Mutational analysis of a nanobody against a Microbacterium protein

The target is a colicin D immunity protein domain-containing protein from Microbacterium.

Target sequence: MSDSVSAYNASLVAEIACQYDRRGSGEADLVEFESFVASRVGLFERDGSGVRDATSALVAELEHIRYTSDIEHQEIARAVDGYLVTFARPQTRNGRETALR

Starting nanobody, numbered sequentially along the chain: QVQLQESGGGLVQAGGSLRLSCAASGNISNFLSMGWYRQAPGKEREFVAGIFYNGFTFYADSVKGRFTISRDNAKNTVYLQMNSLKPEDTAVYYCAVDKYSDDDTSEIDEYWGQGTQVTVSS

Predicted structure:
Amino acid sequence: MSDSVSAYNASLVAEIACQYDRRGSGEADLVEFESFVASRVGLFERDGSGVRDATSALVAELEHIRYTSDIEHQEIARAVDGYLVTFARPQTRNGRETALR
Amino acid sequence: QVQLQESGGGLVQAGGSLRLSCAASGNISNFLSMGWYRQAPGKEREFVAGIFYNGFTFYADSVKGRFTISRDNAKNTVYLQMNSLKPEDTAVYYCAVDKYSDDDTSEIDEYWGQGTQVTVSS
Repeated sequence: MSDSVSAYNASLVAEIACQYDRRGSGEADLVEFESFVASRVGLFERDGSGVRDATSALVAELEHIRYTSDIEHQEIARAVDGYLVTFARPQTRNGRETALR
Repeated sequence: QVQLQESGGGLVQAGGSLRLSCAASGNISNFLSMGWYRQAPGKEREFVAGIFYNGFTFYADSVKGRFTISRDNAKNTVYLQMNSLKPEDTAVYYCAVDKYSDDDTSEIDEYWGQGTQVTVSS
């Protein structure tokens, strides 16, 4: 994905990944993570990758999960993993690694 | 485990339309995302469009408003409707699926199709 996510936007995705890895398991920690991601949506630039819209969609999905009758870690993980695998992945999809080139 | 088969590519004049299909065989009940990527001659493969497990869609800016990704509600097939095609859309289009491994849900497996050629003449 050599021109998919700009270096600036990639750093924002990395911050989200890092915050996700550091989160606790409680309901308060989910709200804190959702708030963190929400605060970053407006910082994304339109770089051609669609990451800004996808980040907004992640916030909406986390909010939806929080308002269901049960908070399930598997649903949260699935939402975040789908986002991260799409936008935080190195460029192995084209058969070349381009993250540092 | 999962095999992907693209179809629907071909030759079309600028301004025309094509619809690509990607049929998945095997178990994708635990997929995370499905999507389309493309590679033009002499260029790196690039993201085109994706759909998350919950139905949210997202697009590369170069195709937003012209391309639409959708998924059959019965499962296992994703489509890319390509309208207002331009010569710069010429590429091999690949379908990809990311899913949790059947053996270990802490692992994510990646599957790719063989690709389908789209050629847009001016």

All structures and binding effects described here are computed predictions that await experimental testing.

The first candidate, carrying Tyr53Met in CDR2 and Tyr100Phe in CDR3, is predicted to bind more weakly than the starting nanobody. Originally, Tyr53 hydrogen-bonds to target Glu61 and rests against target Arg78 and Ala79, while Tyr100 hydrogen-bonds to target Asp81 and the backbone of Ala77 and Arg78. Removing both hydroxyls may cost these bonds, but the candidate cannot be placed reliably on the target.

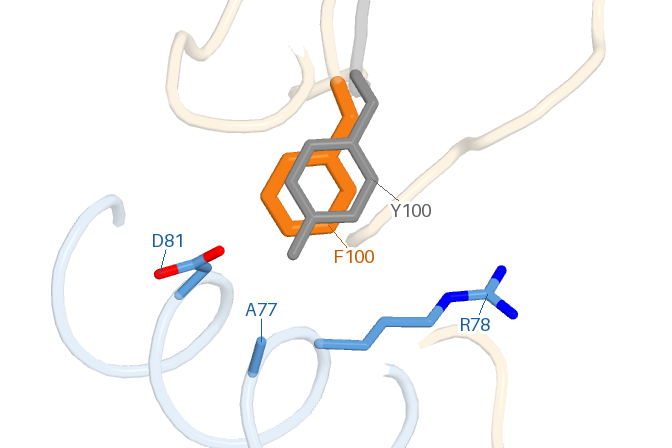
Tyr100Phe overlaid on the earlier pose, with the old side chain gray, the new one orange and target Ala77, Arg78 and Asp81 blue. Dashes in these pictures mark polar contacts in a single prediction; the discussion ignores those that don't recur across predictions.

Phe52Val, in CDR2, is predicted to impair binding. The original ring lies against Gly82 and Tyr83 on a target helix. No dependable complex emerges with valine, which is probably too short to cover the surface that glycine leaves open.

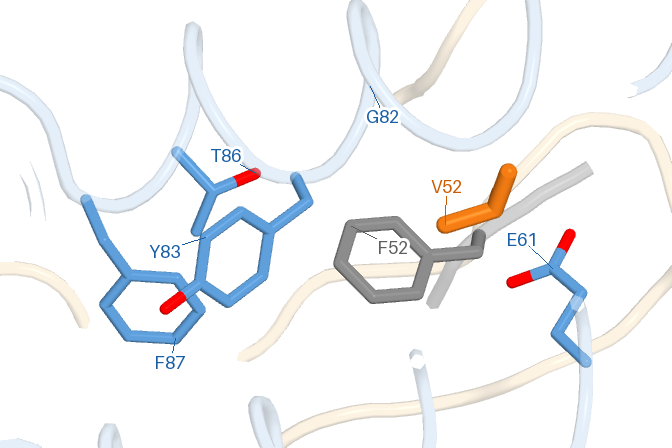
Phe52Val with target Glu61, Gly82, Tyr83, Thr86 and Phe87.

Together, the CDR1 mutations Asn30Ser and Ser33Glu are predicted to impair binding. Asn30 only grazes target Arg78, as Ser33 does target Val85 and Thr86. A long, charged glutamate may suit the latter patch poorly, although the new arrangement is uncertain and either mutation could be responsible.

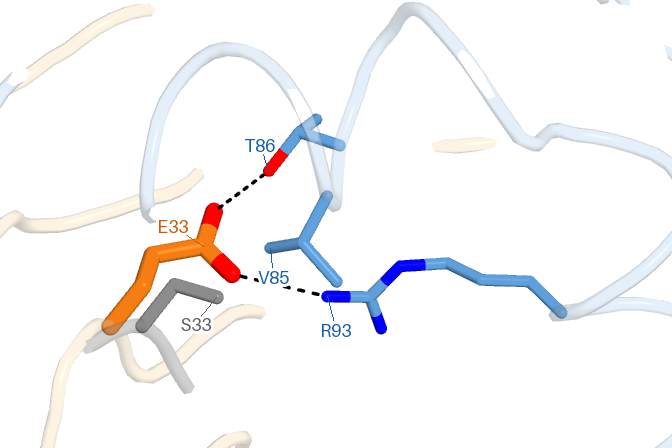
Ser33Glu with target Val85, Thr86 and Arg93.

A candidate combining Leu32Ile, Phe56Leu and Tyr100Ser, one in each CDR, is predicted to bind more weakly. Leu32 and Tyr100 originally lean on target Arg78 and Asp81, and Phe56 on target Ala57. Losing two aromatic rings plausibly thins this packing, but the model does not settle where the replacements sit.

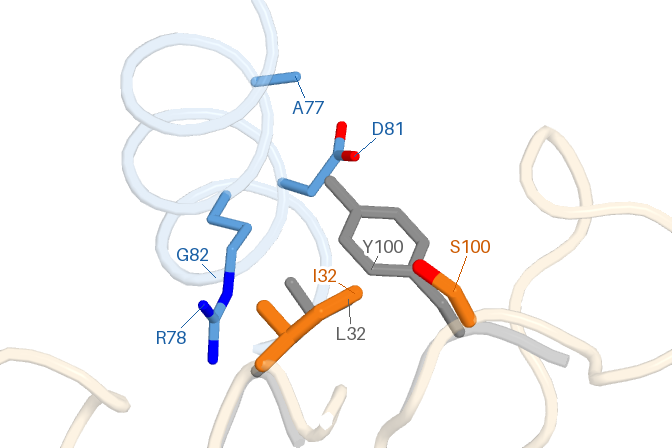
Leu32Ile and Tyr100Ser with target Ala77, Arg78, Asp81 and Gly82.

On its own, Leu32Trp is predicted to impair binding. Leucine fits against target Arg78, Asp81 and Gly82, about one turn of helix. The much larger indole may not fit that space, and the candidate finds no well-defined position.

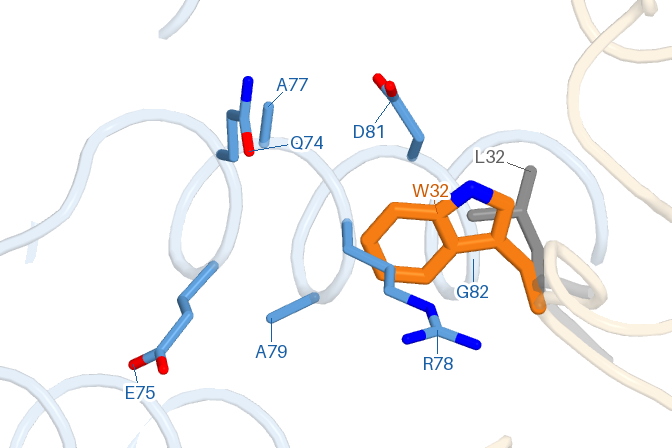
Leu32Trp overlaid on the earlier pose, near target Arg78, Asp81 and Gly82.

With Tyr59Leu in CDR2 and Tyr100Phe, the nanobody is predicted to bind more weakly. Tyr59 has only marginal contact with target Ser49 and Gly50, and the mutant's contacts are unresolved. The result again suggests a role for the Tyr100 hydroxyl, although neither candidate tests its removal alone.

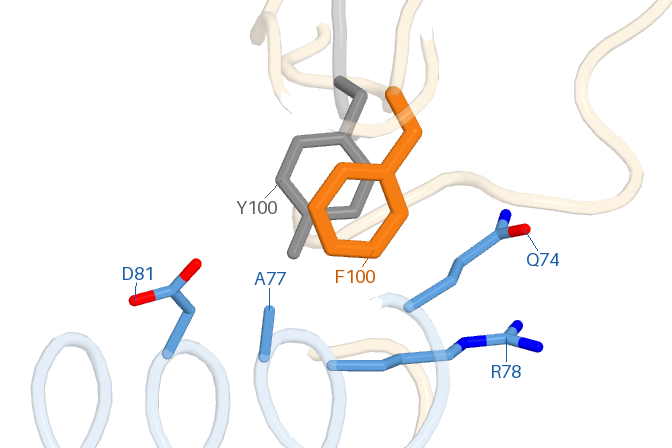
Tyr100Phe with target Gln74, Ala77, Arg78 and Asp81.

Pairing Phe31Tyr with Leu32Asn in CDR1 is predicted to impair binding. Phe31 bonds to target Arg78 through its backbone, which tyrosine could also do, whereas asparagine replaces leucine's nonpolar packing surface with an amide. That makes Leu32Asn the likelier cause, though there is no trustworthy structure to confirm it.

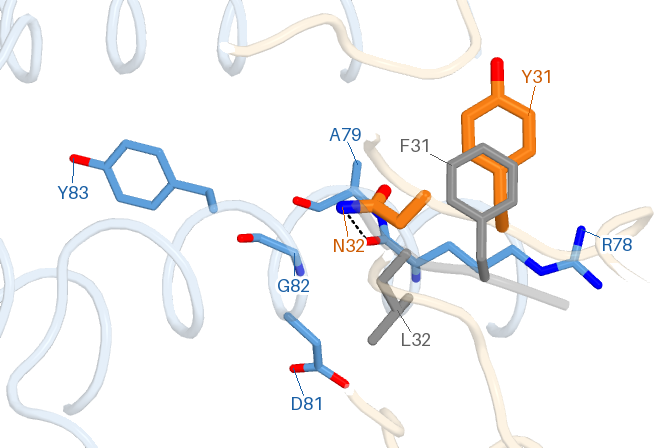
Leu32Asn and Phe31Tyr with target Arg78, Ala79, Asp81, Gly82 and Tyr83.

The candidate with Asn30Gln in CDR1 and Asp98Glu in CDR3 is predicted to bind more weakly. Asp98 originally contacts target Val85 and forms a salt bridge with target Arg93. Both mutations keep the functional group but add a methylene, so the extra length may be unwelcome; the resulting geometry is uncertain.

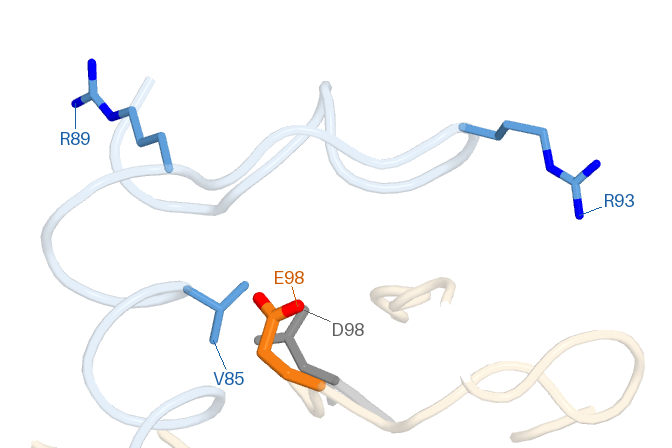
Asp98Glu with target Val85, Arg89 and Arg93.

Asp103Ser and Asp109Asn, both in CDR3, are predicted to improve binding, and the pair is carried forward in the best design so far. Neither position contacts the target steadily before or after, although framework Phe47 now meets target Ser49. Removing two negative charges might alter the loop's shape or electrostatics, but direct contacts do not explain the gain.

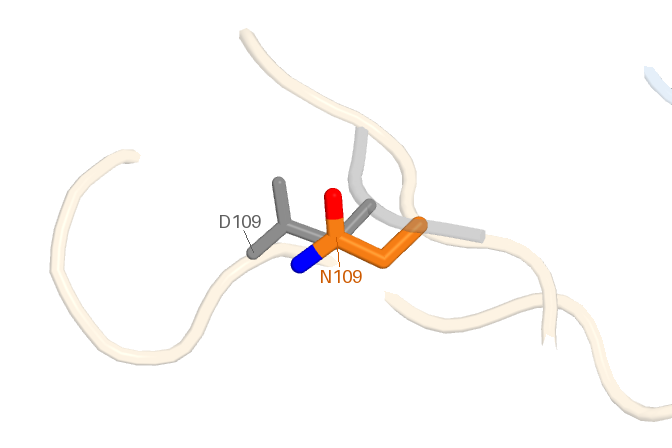
Asp109Asn, with no target residue close enough to draw.

Added to this design, Glu107Arg in CDR3 is predicted to impair binding. Neither side chain holds a lasting target contact. The nanobody shifts and its Phe47 leaves target Ser49, so the charge reversal appears to act indirectly.

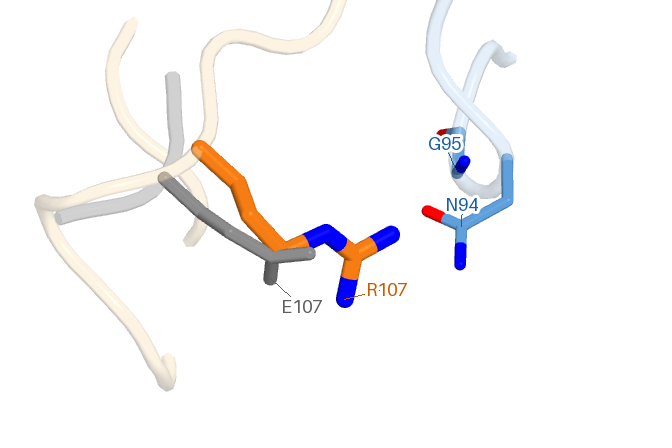
Glu107Arg with target Asn94 and Gly95.

The Ser33Val candidate is predicted to bind more tightly and becomes the best design so far. Like serine, valine lightly touches target Val85 and Thr86, and it also reaches Gly82. The nanobody repositions: its Phe52 meets target Glu61, Tyr53 trades its hydrogen bond to that glutamate for packing against target Glu75, Phe56 moves from target Ala57 to Ala60, and Phe47 leaves target Ser49. A small nonpolar side chain may help seat the nanobody on the helices.

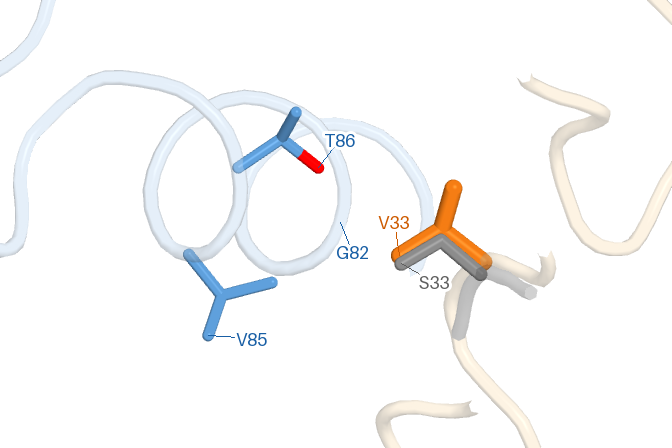
Ser33Val with target Gly82, Val85 and Thr86.

Combining Glu107Arg with its CDR3 neighbor Ile108Val is predicted to improve binding, and both are kept. Arg107 now brushes target Thr98, Ala99 and Leu100. Val108 retains isoleucine's contact with target Val85, adds one with Leu100 and forms a backbone hydrogen bond with Thr98. Target Leu100 also pairs with the backbone of nanobody Ser106 and touches nanobody Tyr100, so CDR3 now runs alongside a target strand. The earlier Glu107Arg result hints that valine matters, but it predates Ser33Val, and Ile108Val is never tested alone.

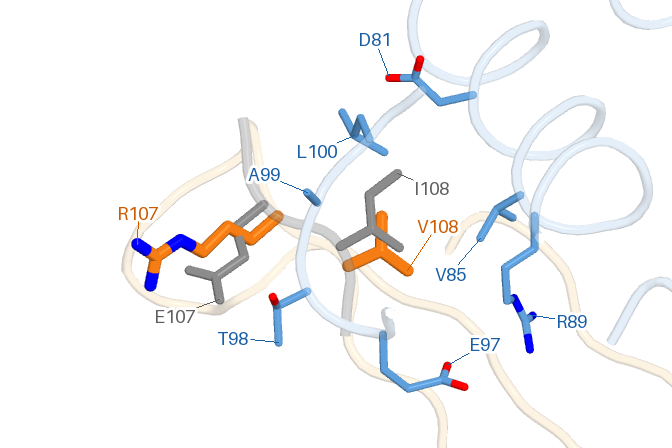
Ile108Val and Glu107Arg with target Val85, Glu97, Thr98, Ala99 and Leu100.

Against this new best design so far, a candidate with Phe31Ile in CDR1 and Thr105Lys in CDR3 is predicted to bind far more weakly. Beforehand, the Phe31 backbone bonds to target Arg78, and Thr105 just reaches target Leu100. The candidate has no reliable binding geometry, and these modest contacts do not account for so large a loss.

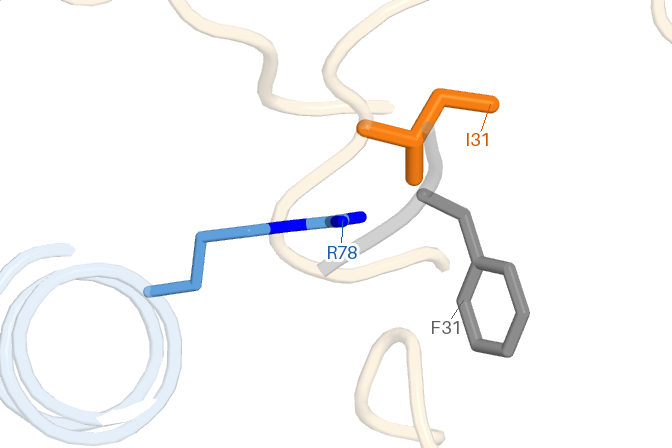
Phe31Ile with target Arg78.

Phe31Ile with the CDR3 mutation Lys99Arg is predicted to leave binding essentially unchanged, and the pair is not adopted. Ile31 preserves the backbone bond to target Arg78, suggesting that the ring is dispensable, and position 99 still lacks a steady partner. New CDR3 contacts with target Thr92, Gly95 and Glu97 may offset those lost between nanobody Ser29 and target Arg78, and nanobody Tyr100 and target Leu100.

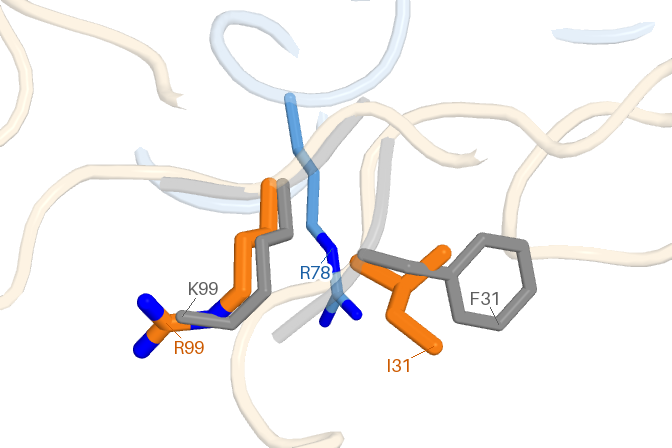
Phe31Ile and Lys99Arg with target Arg78.

Thr105Lys alone is predicted to impair binding severely. It could therefore account for the earlier loss alongside Phe31Ile. Threonine's slight contact with target Leu100 offers little explanation, and lysine's placement is uncertain; it may disturb the shape of this version of CDR3.

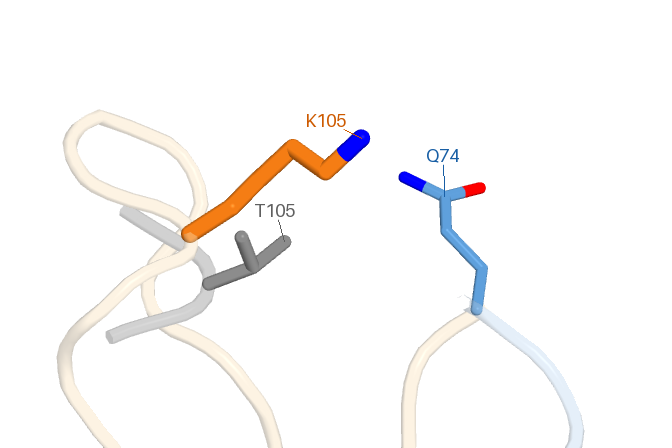
Thr105Lys with target Gln74.

With Ser29Ile in CDR1 plus Tyr100His and Thr105Leu, the nanobody is predicted to bind much more weakly. In the best design so far, the Ser29 backbone bonds to target Arg78, while Tyr100 lies against target Arg78, Asp81 and Leu100 and hydrogen-bonds to Asp81. Histidine may be too short to do the same, but simultaneous changes and an ill-defined complex leave the cause open.

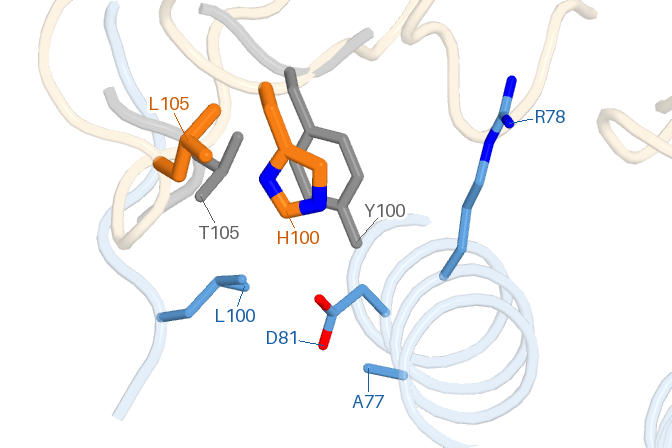
Tyr100His and Thr105Leu with target Ala77, Arg78, Asp81 and Leu100.

The combination of Phe31Ile, Asp98Pro and Thr105Lys is predicted to improve binding, and all three are retained. Pro98 keeps aspartate's contact with target Val85, Ile31 now only skims target Arg78, and Lys105 lightly touches target Gln74 and Leu100. Target Gly82 gains nanobody Leu32 and Val33 as partners in place of Phe52. Nanobody Phe47 moves from target Gly50 to Thr86, and Ser29 loses its bond to target Arg78. Only Asp98Pro separates this candidate from the Phe31Ile and Thr105Lys pair, so proline is responsible for the reversal in this setting. It may restrain CDR3 in a shape that accommodates Lys105.

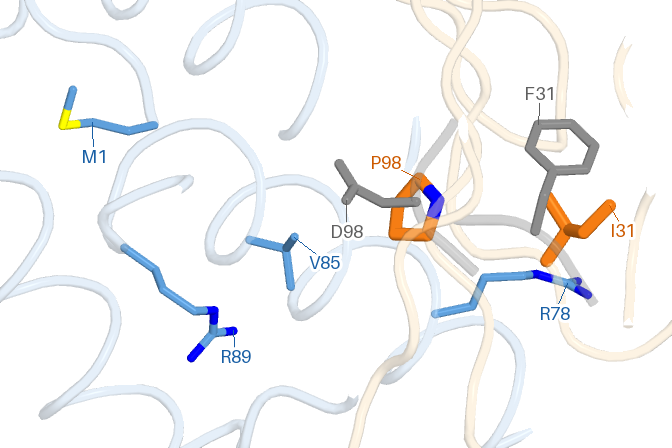
Asp98Pro and Phe31Ile with target Met1, Arg78, Val85 and Arg89.

This candidate is the best overall and is predicted to bind far more tightly than the starting nanobody, with a confidently modelled interface. It carries Phe31Ile, Ser33Val, Asp98Pro, Asp103Ser, Thr105Lys, Glu107Arg, Ile108Val and Asp109Asn.

Final sequence: QVQLQESGGGLVQAGGSLRLSCAASGNISNILVMGWYRQAPGKEREFVAGIFYNGFTFYADSVKGRFTISRDNAKNTVYLQMNSLKPEDTAVYYCAVPKYSDSDKSRVNEYWGQGTQVTVSS

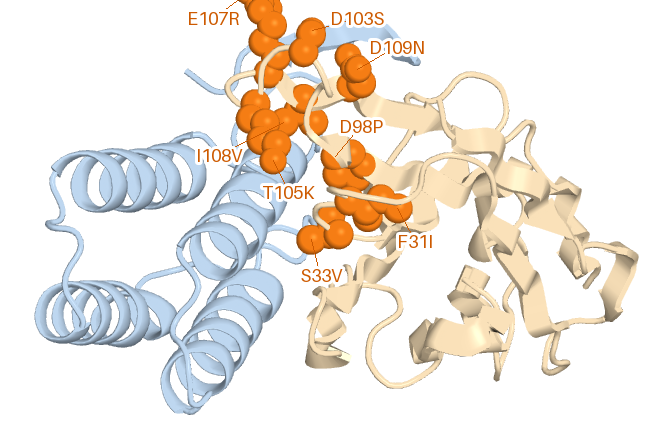
The whole final complex, with the target pale blue, the nanobody pale orange and side chains that differ from the start as orange spheres.

The predictions favor a binder that covers the target's helices with nonpolar side chains and pairs with its strand. Around target Arg78, Asp81 and Gly82, they favor a medium-sized leucine at nanobody position 32, a small valine at 33, and a tyrosine at 100 that both packs and hydrogen-bonds. Nanobody Phe52, Phe56 and Phe58 provide aromatic cover for the target helix spanning Asp53 to His64, while Asn54 hydrogen-bonds to target Glu61 and framework Lys64 forms a salt bridge with target Asp53. The preferred CDR3 is less acidic, sets Pro98 and Val108 against target Val85, and makes backbone bonds from positions 106, 108 and 110 to target Leu100, Thr98 and Gly95.

The predictions disfavor valine at nanobody position 52, tryptophan at 32, and Lys105 without Pro98. Replacing Tyr100 also looks unfavorable, though that evidence comes only from combinations. Positive charge in CDR3 is not beneficial by default, since Arg107 and Lys105 are favored only alongside other mutations.